The target was the sulfurtransferase TusA.

Target sequence: MEREIGKPDLEFDARGMKCPMPVIKARKYLDQLKTGQILLILADDPGAKKDFPAFCSQTGHELIASQEENGVFKFYIRKR

Starting nanobody, numbered sequentially along the chain: QVQLVESGGGLVQPGGSLRLSCAASGRTSEDYTTNWVRQPPGKGLEWVSGIDADFVFTTYADSVEGRFTIIRDNDKKMVYLQMTSLKTEDTAVYYCAKGKHFYYPDSYDYEGQGTQVTVSS

Predicted starting complex, target first:
């Protein structure tokens, strides 16, 4: 899945932030994007794995991929 | 002083429904979350659900997802926990607590006495 995404339009590094702060700030970045553009979020609070799918389900933004490597979570979100 | 008062507990049969209430007041910019936390008999605190006051963002423990819904009523300054498909393992005292984060029940301010939910046939 990650090979199909290409480069995100915006990257937001939320490592060091605790939930819900990564989602709160990611929402502000998504507000700046146009429909179809992709935000990449980096997070390391384990709660982010629950927060971002829930956020996307609640807002209608598309969670197109999520990855976990060495305690870092990556979320690729397409602006609806 | 007491900013969060829980109510609505009771005895229900398995499969039943119940709605817990929490009077939400005294919020500041530093209190980002309202959380439902429960304590089953003889056990520690277990985080259940949370809602972000500013963005209407909700999250749930895996054990309750799909069965419980956290609801904010801004007009009444209330937060609810709508519980459905209740199970005996949901038996606990339920607390409403404010905090800066989700998921970490030991970090919250508990101001109420909680409300007992008992699921038993």
């Amino acid at each position: 899945m990650e090979r199909e995404i290409g480069k995100p339009d915006l990257e937001f590094d939320a490592r060091g932030m605790k939930c819900p702060m990564p989602v709160i700030k990611a929402r502000k970045y998504l507000d700046q994007l146009k429909t179809g553009q992709i935000l990449l979020i980096l997070a390391d609070d384990p709660g982010a794995k629950k927060d971002f799918p829930a956020f996307c389900s609640q807002t209608g933004h598309e969670l197109i991929a999520s990855q976990e490597e060495n305690g870092v979570f990556k979320f690729y979100i397409r602006k609806r | 002083q007491v900013q969060l008062v829980e109510s609505g507990g009771g005895l229900v049969q398995p499969g039943g429904s119940l709605r817990l209430s929490c009077a939400a007041s005294g919020r500041t910019s530093e209190d980002y979350t309202t959380n439902w936390v429960r304590q089953p008999p003889g056990k520690g605190l277990e985080w259940v659900s949370g809602i972000d006051a500013d963005f209407v963002f909700t999250t749930y423990a895996d054990s309750v997802e799909g069965r419980f819904t956290i609801i904010r009523d801004n007009d009444k300054k209330m937060v609810y926990l709508q519980m459905t498909s209740l199970k005996t393992e949901d038996t606990a005292v339920y607390y409403c607590a404010k905090g800066k984060h989700f998921y970490y029940p030991d970090s919250y301010d508990y101001e109420g006495q909680g409300t007992q939910v008992t699921v038993s046939s």

All structures and binding effects described here were predicted, and none was measured.

Phe57Asp in the binder likely gave a poorer binder than the starting design. Phe57 had rested against target Val23, Asp51 and Phe55, whereas the aspartate variant could not be placed reliably. A carboxylate was presumably ill suited to a partly hydrophobic site that already held a negative charge.

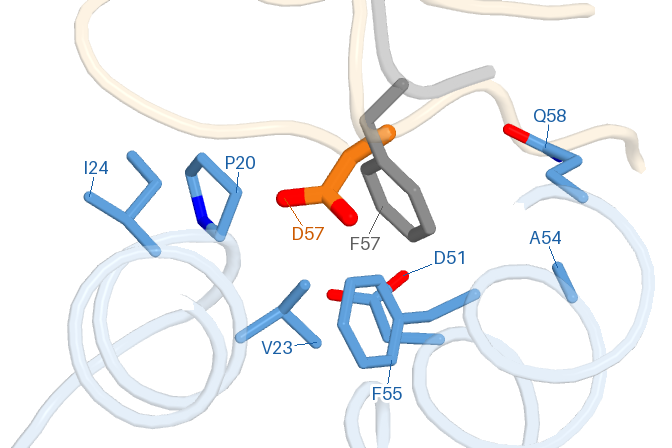
Phe57Asp laid onto the earlier design's pose, with the old side chain gray, the new one orange and target residues, including Val23, Asp51 and Phe55, blue. The close-ups each come from a single predicted structure, whose polar contacts are dashed; the description keeps to bonds found in a majority of the models.

With Tyr103Lys, predicted binding went down. The tyrosine had lain against target Cys19, Gly47, Lys50 and Asp51 and hydrogen-bonded to Asp51, and its replacement left the binding geometry uncertain. Lysine could in principle pair with Asp51, but loss of the ring and proximity to Lys50 may have outweighed that.

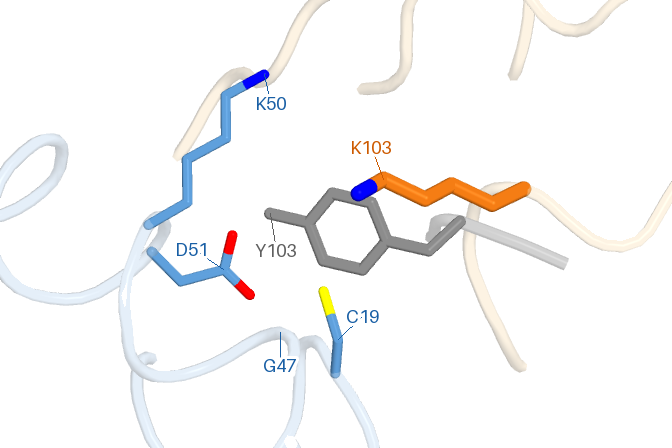
Tyr103Lys with target Cys19, Gly47, Lys50 and Asp51.

Thr59Val was predicted to be highly beneficial for binding and was carried forward. Threonine had only grazed target Lys50 and Asp51, and valine similarly brushed Asp51 and Ala54. Binder His101 also lost its contact with target Lys18 and its hydrogen bond to the Cys19 backbone, so the contacts did not explain the gain. Exchanging a hydroxyl for a methyl group may have made the position easier to shield from water.

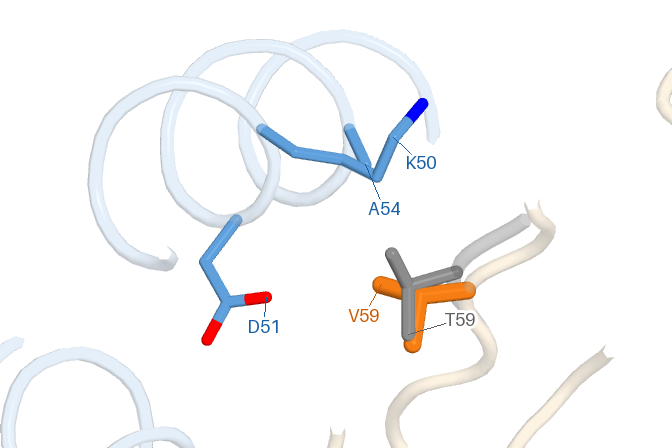
Thr59Val with target Lys50, Asp51 and Ala54.

The next design added Asp52Leu, and the computed verdict was an improved binder. Both residues packed against target Ile24, for which leucine was probably the better partner, since it offers nonpolar surface without a charge to desolvate. Binder His101 and Tyr104 gained contact with target Lys18, while binder Phe57 lost contact with target Pro20. With Val59 and Leu52, this became the best design so far.

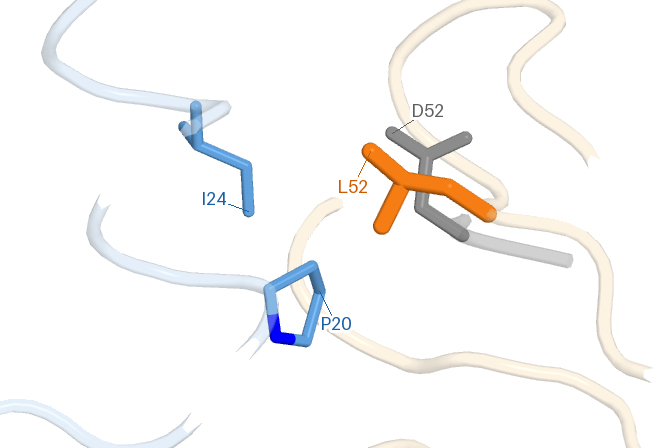
Asp52Leu with target Pro20 and Ile24.

For Phe57Val, the modelled result was a large loss of binding relative to the best design so far. The ring had spanned target Val23, Asp51, Ala54, Phe55 and Gln58, and no dependable complex emerged with valine. Hydrophobicity alone seemed insufficient, as a short, branched side chain could hardly cover that surface.

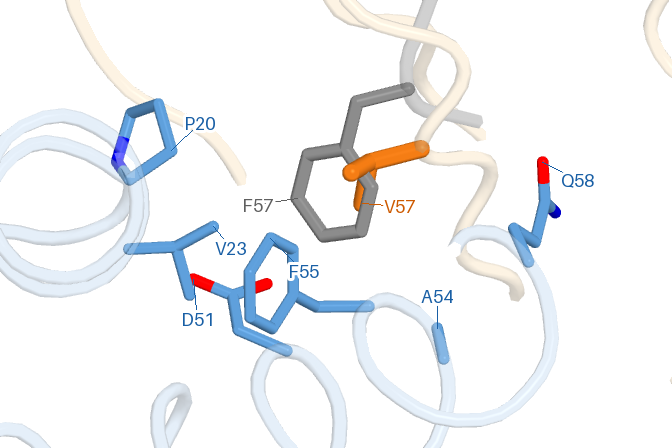
Phe57Val among target Val23, Asp51, Ala54, Phe55 and Gln58.

Tyr104Gly likely made a poorer binder than the best design so far. Tyrosine had leaned on target Lys18 and hydrogen-bonded to Asp45, whereas glycine made no lasting contact. Losing those interactions was the simplest explanation, although glycine may also have loosened the loop.

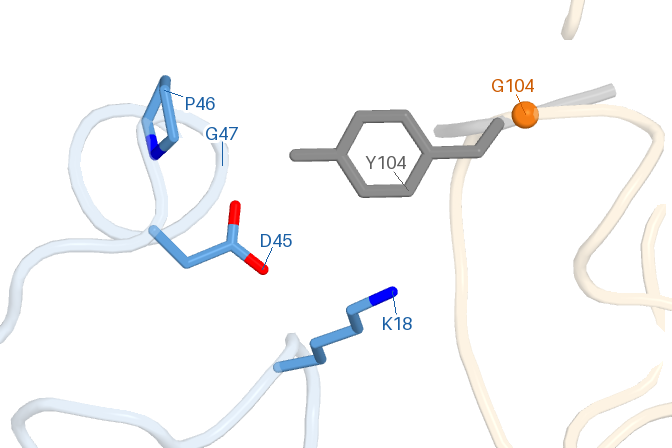
Tyr104Gly with target Lys18, Asp45, Pro46 and Gly47.

With Phe55Ile in the binder, predicted binding fell sharply. The phenylalanine had covered target Val23, Ile24, Arg27 and Phe55, of which isoleucine retained only Arg27. Binder Leu52 gained contact with target Pro20, but binder Phe57 parted from target Gln58, and the hydrogen bonds from binder Phe102 to target Cys19 and from binder Tyr104 to target Asp45 disappeared. The branched residue thus appeared to unsettle the interface well beyond its own site.

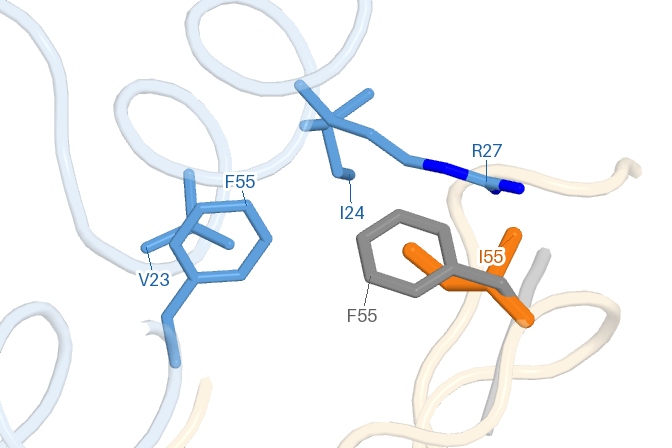
Binder Phe55Ile with target Val23, Ile24, Arg27 and Phe55.

Phe55Asn was likely detrimental to binding relative to the best design so far. Asparagine held none of the ring's contacts, and a new contact between binder Leu52 and target Pro20 evidently did not compensate. A small polar amide probably had little to offer the hydrophobic face of this target helix.

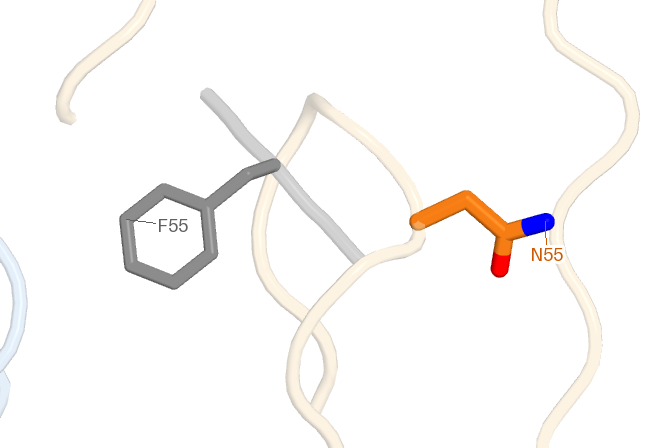
Phe55Asn, with the old binder laid onto the new pose and no target residue near enough to draw.

For the Phe55Asp design, the computed verdict was an impaired binder. Aspartate formed a salt bridge with target Arg27 but gave up the packing against Val23, Ile24 and Phe55. Binder Tyr32 and Leu52 picked up target Met21 and Pro20, respectively, while binder Tyr104 left target Lys18. The charge pair apparently could not replace broad aromatic coverage.

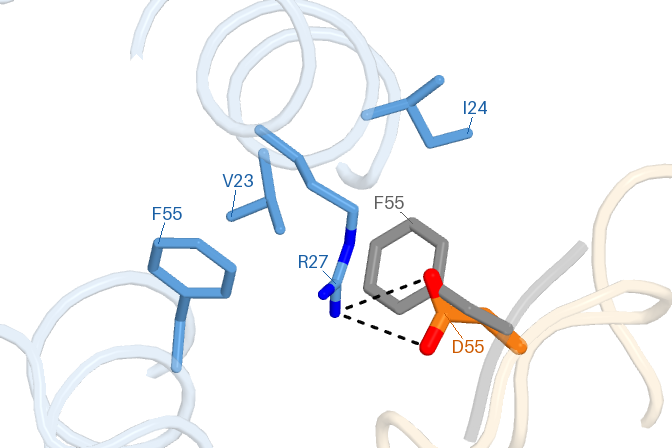
Binder Phe55Asp with target Val23, Ile24, Arg27 and Phe55.

When Phe57Tyr was examined, the result was a predicted loss of binding. Tyrosine kept the phenylalanine's packing partners and added hydrogen bonds to the backbone and side chain of target Asp51. However, binder Thr58 lost a hydrogen bond to target Gln58, and binder Tyr104 traded its contact with target Lys18 for a hydrogen bond to the Gly47 backbone. Desolvating and accommodating the hydroxyl may have cost more than the new bonds returned.

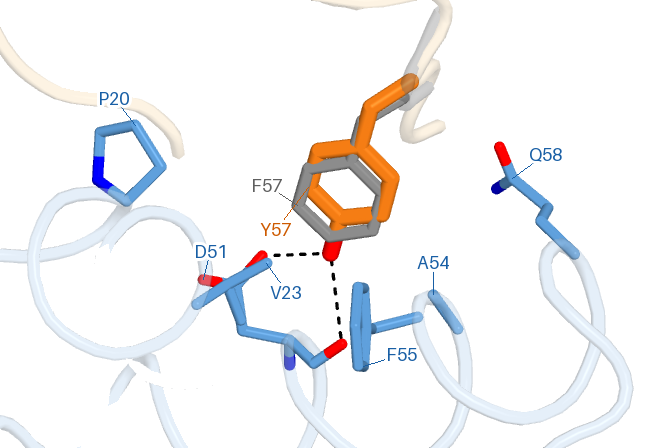
Phe57Tyr among target Val23, Asp51, Ala54, Phe55 and Gln58.

Phe102Ile likely produced a much poorer binder than the best design so far. Phe102 had packed against target Pro20 and shared a backbone-to-backbone hydrogen bond with Cys19, whereas the variant had no trustworthy placement. Aromatic rings stack well on proline, and this one may have held the backbone in position for that bond.

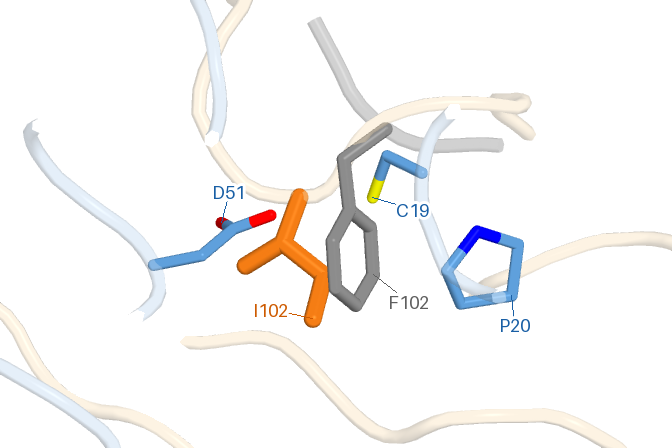
Phe102Ile with target Cys19, Pro20 and Asp51.

With Phe102Val, predicted binding also dropped steeply. The complex was again too uncertain to show what became of the contacts with target Cys19 and Pro20. Like isoleucine, valine branches next to the backbone and lacks a flat face, and either feature could have been responsible.

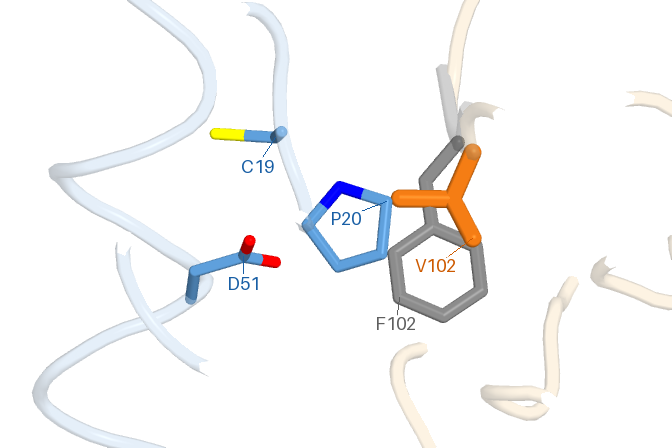
Phe102Val laid onto the earlier design's pose, with target Cys19, Pro20 and Asp51.

Tyr103Glu was predicted to be strongly detrimental to binding. The tyrosine's packing and hydrogen bond gave way to a negative charge close to target Asp51, which probably repelled it. Binder Phe102 lost its backbone bond to target Cys19 and binder Tyr104 its contact with target Lys18, although binder Leu52 reached target Pro20.

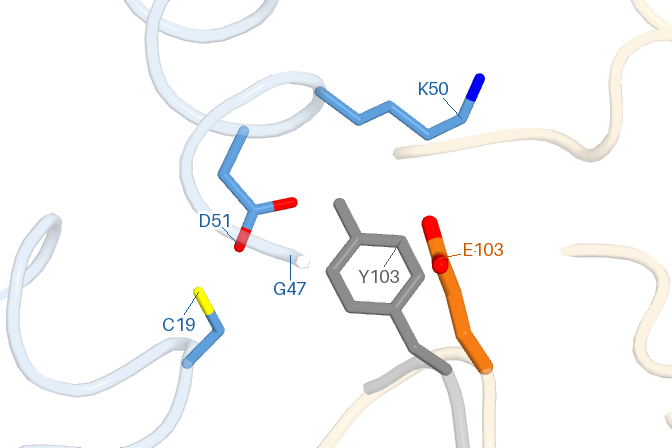
Tyr103Glu with target Cys19, Gly47, Lys50 and Asp51.

For the Lys100Trp design, the computed verdict was a roughly equivalent binder, and the mutation was not retained. Either side chain only skimmed target Cys19 and Pro20, which may explain why so large a chemical change was tolerated. Binder Tyr32 and Leu52 gained contact with target Met21 and Pro20, respectively, and binder Tyr104 lost contact with target Lys18.

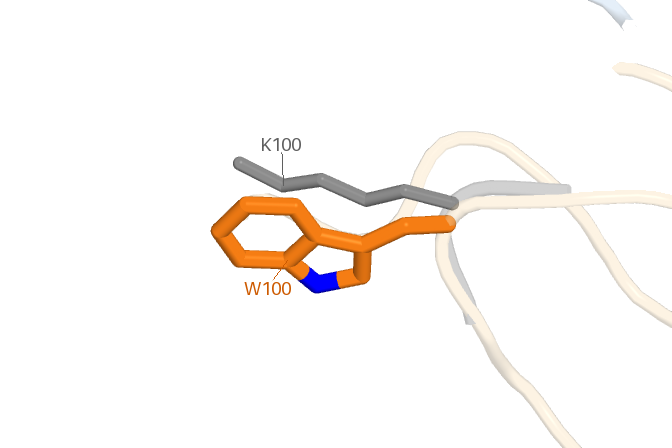
Lys100Trp, with no target residue near enough to draw.

For Tyr32Ser, the modelled result was approximate parity with the best design so far, which stayed unchanged. Although Tyr32 had touched target Met21 and Ile24 in the starting design, it no longer made a persistent contact, and neither did serine. A salt bridge appeared between binder Glu30 and target Lys28, while binder Tyr104 left target Lys18, with no evident net effect.

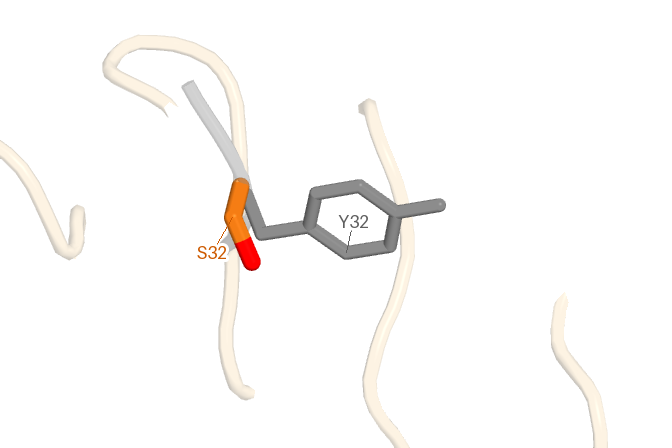
Tyr32Ser, with no target residue within drawing distance.

Tyr103Leu likely gave a far poorer binder than the best design so far. Leucine merely grazed target Gly47, losing the packing against Cys19, Lys50 and Asp51 and the hydrogen bond to Asp51. Changes elsewhere matched those seen with the neutral Lys100Trp, suggesting that the loss arose at position 103 itself, where leucine lacked the tyrosine's reach and hydroxyl.

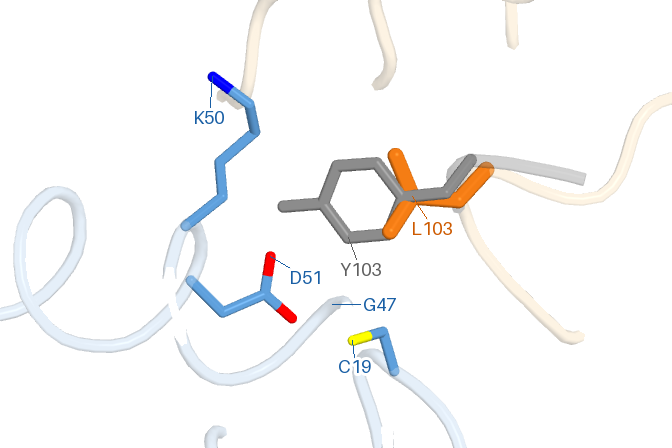
Tyr103Leu with target Cys19, Gly47, Lys50 and Asp51.

The best design overall carried Asp52Leu and Thr59Val and was predicted to bind far better than the starting design, with a confidently modelled interface.

Final sequence: QVQLVESGGGLVQPGGSLRLSCAASGRTSEDYTTNWVRQPPGKGLEWVSGILADFVFTVYADSVEGRFTIIRDNDKKMVYLQMTSLKTEDTAVYYCAKGKHFYYPDSYDYEGQGTQVTVSS

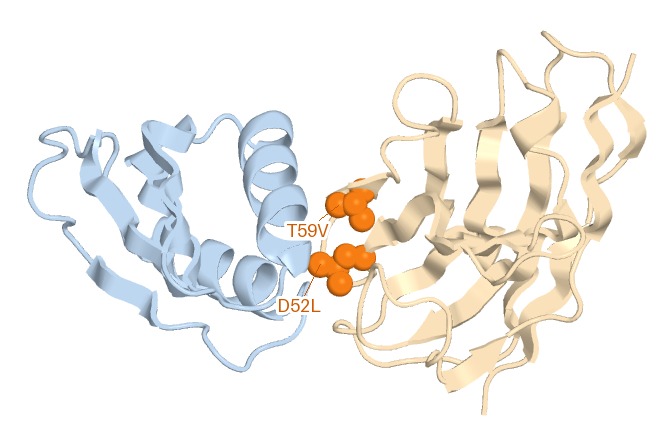
The final complex, with the target pale blue, the binder pale orange and the side chains from Asp52Leu and Thr59Val as orange spheres.

The predictions favored an interface carried by aromatic binder residues. Phe55 covered target Val23, Ile24, Arg27 and Phe55, and binder Phe57 spanned the adjoining surface around target Asp51 and Ala54. Binder Phe102 rested on target Pro20, while binder Tyr103 and Tyr104 combined packing with hydrogen bonds to target Asp51 and Asp45, respectively. Nonpolar side chains were preferred nearby, with leucine at binder position 52, against target Ile24, and valine at 59. Binder positions 32 and 100 tolerated the substitutions tried. Polar contacts from binder Thr58 to target Gln58, and from binder Tyr60 and Asp62 to target Lys50, were present but untested by mutation.

The predictions disfavored replacing the interface rings with smaller or charged side chains, even hydrophobic ones or one that formed a salt bridge. They also argued against acidic residues near target Asp51 and against a hydroxyl on the ring at binder position 57, despite the hydrogen bonds it added.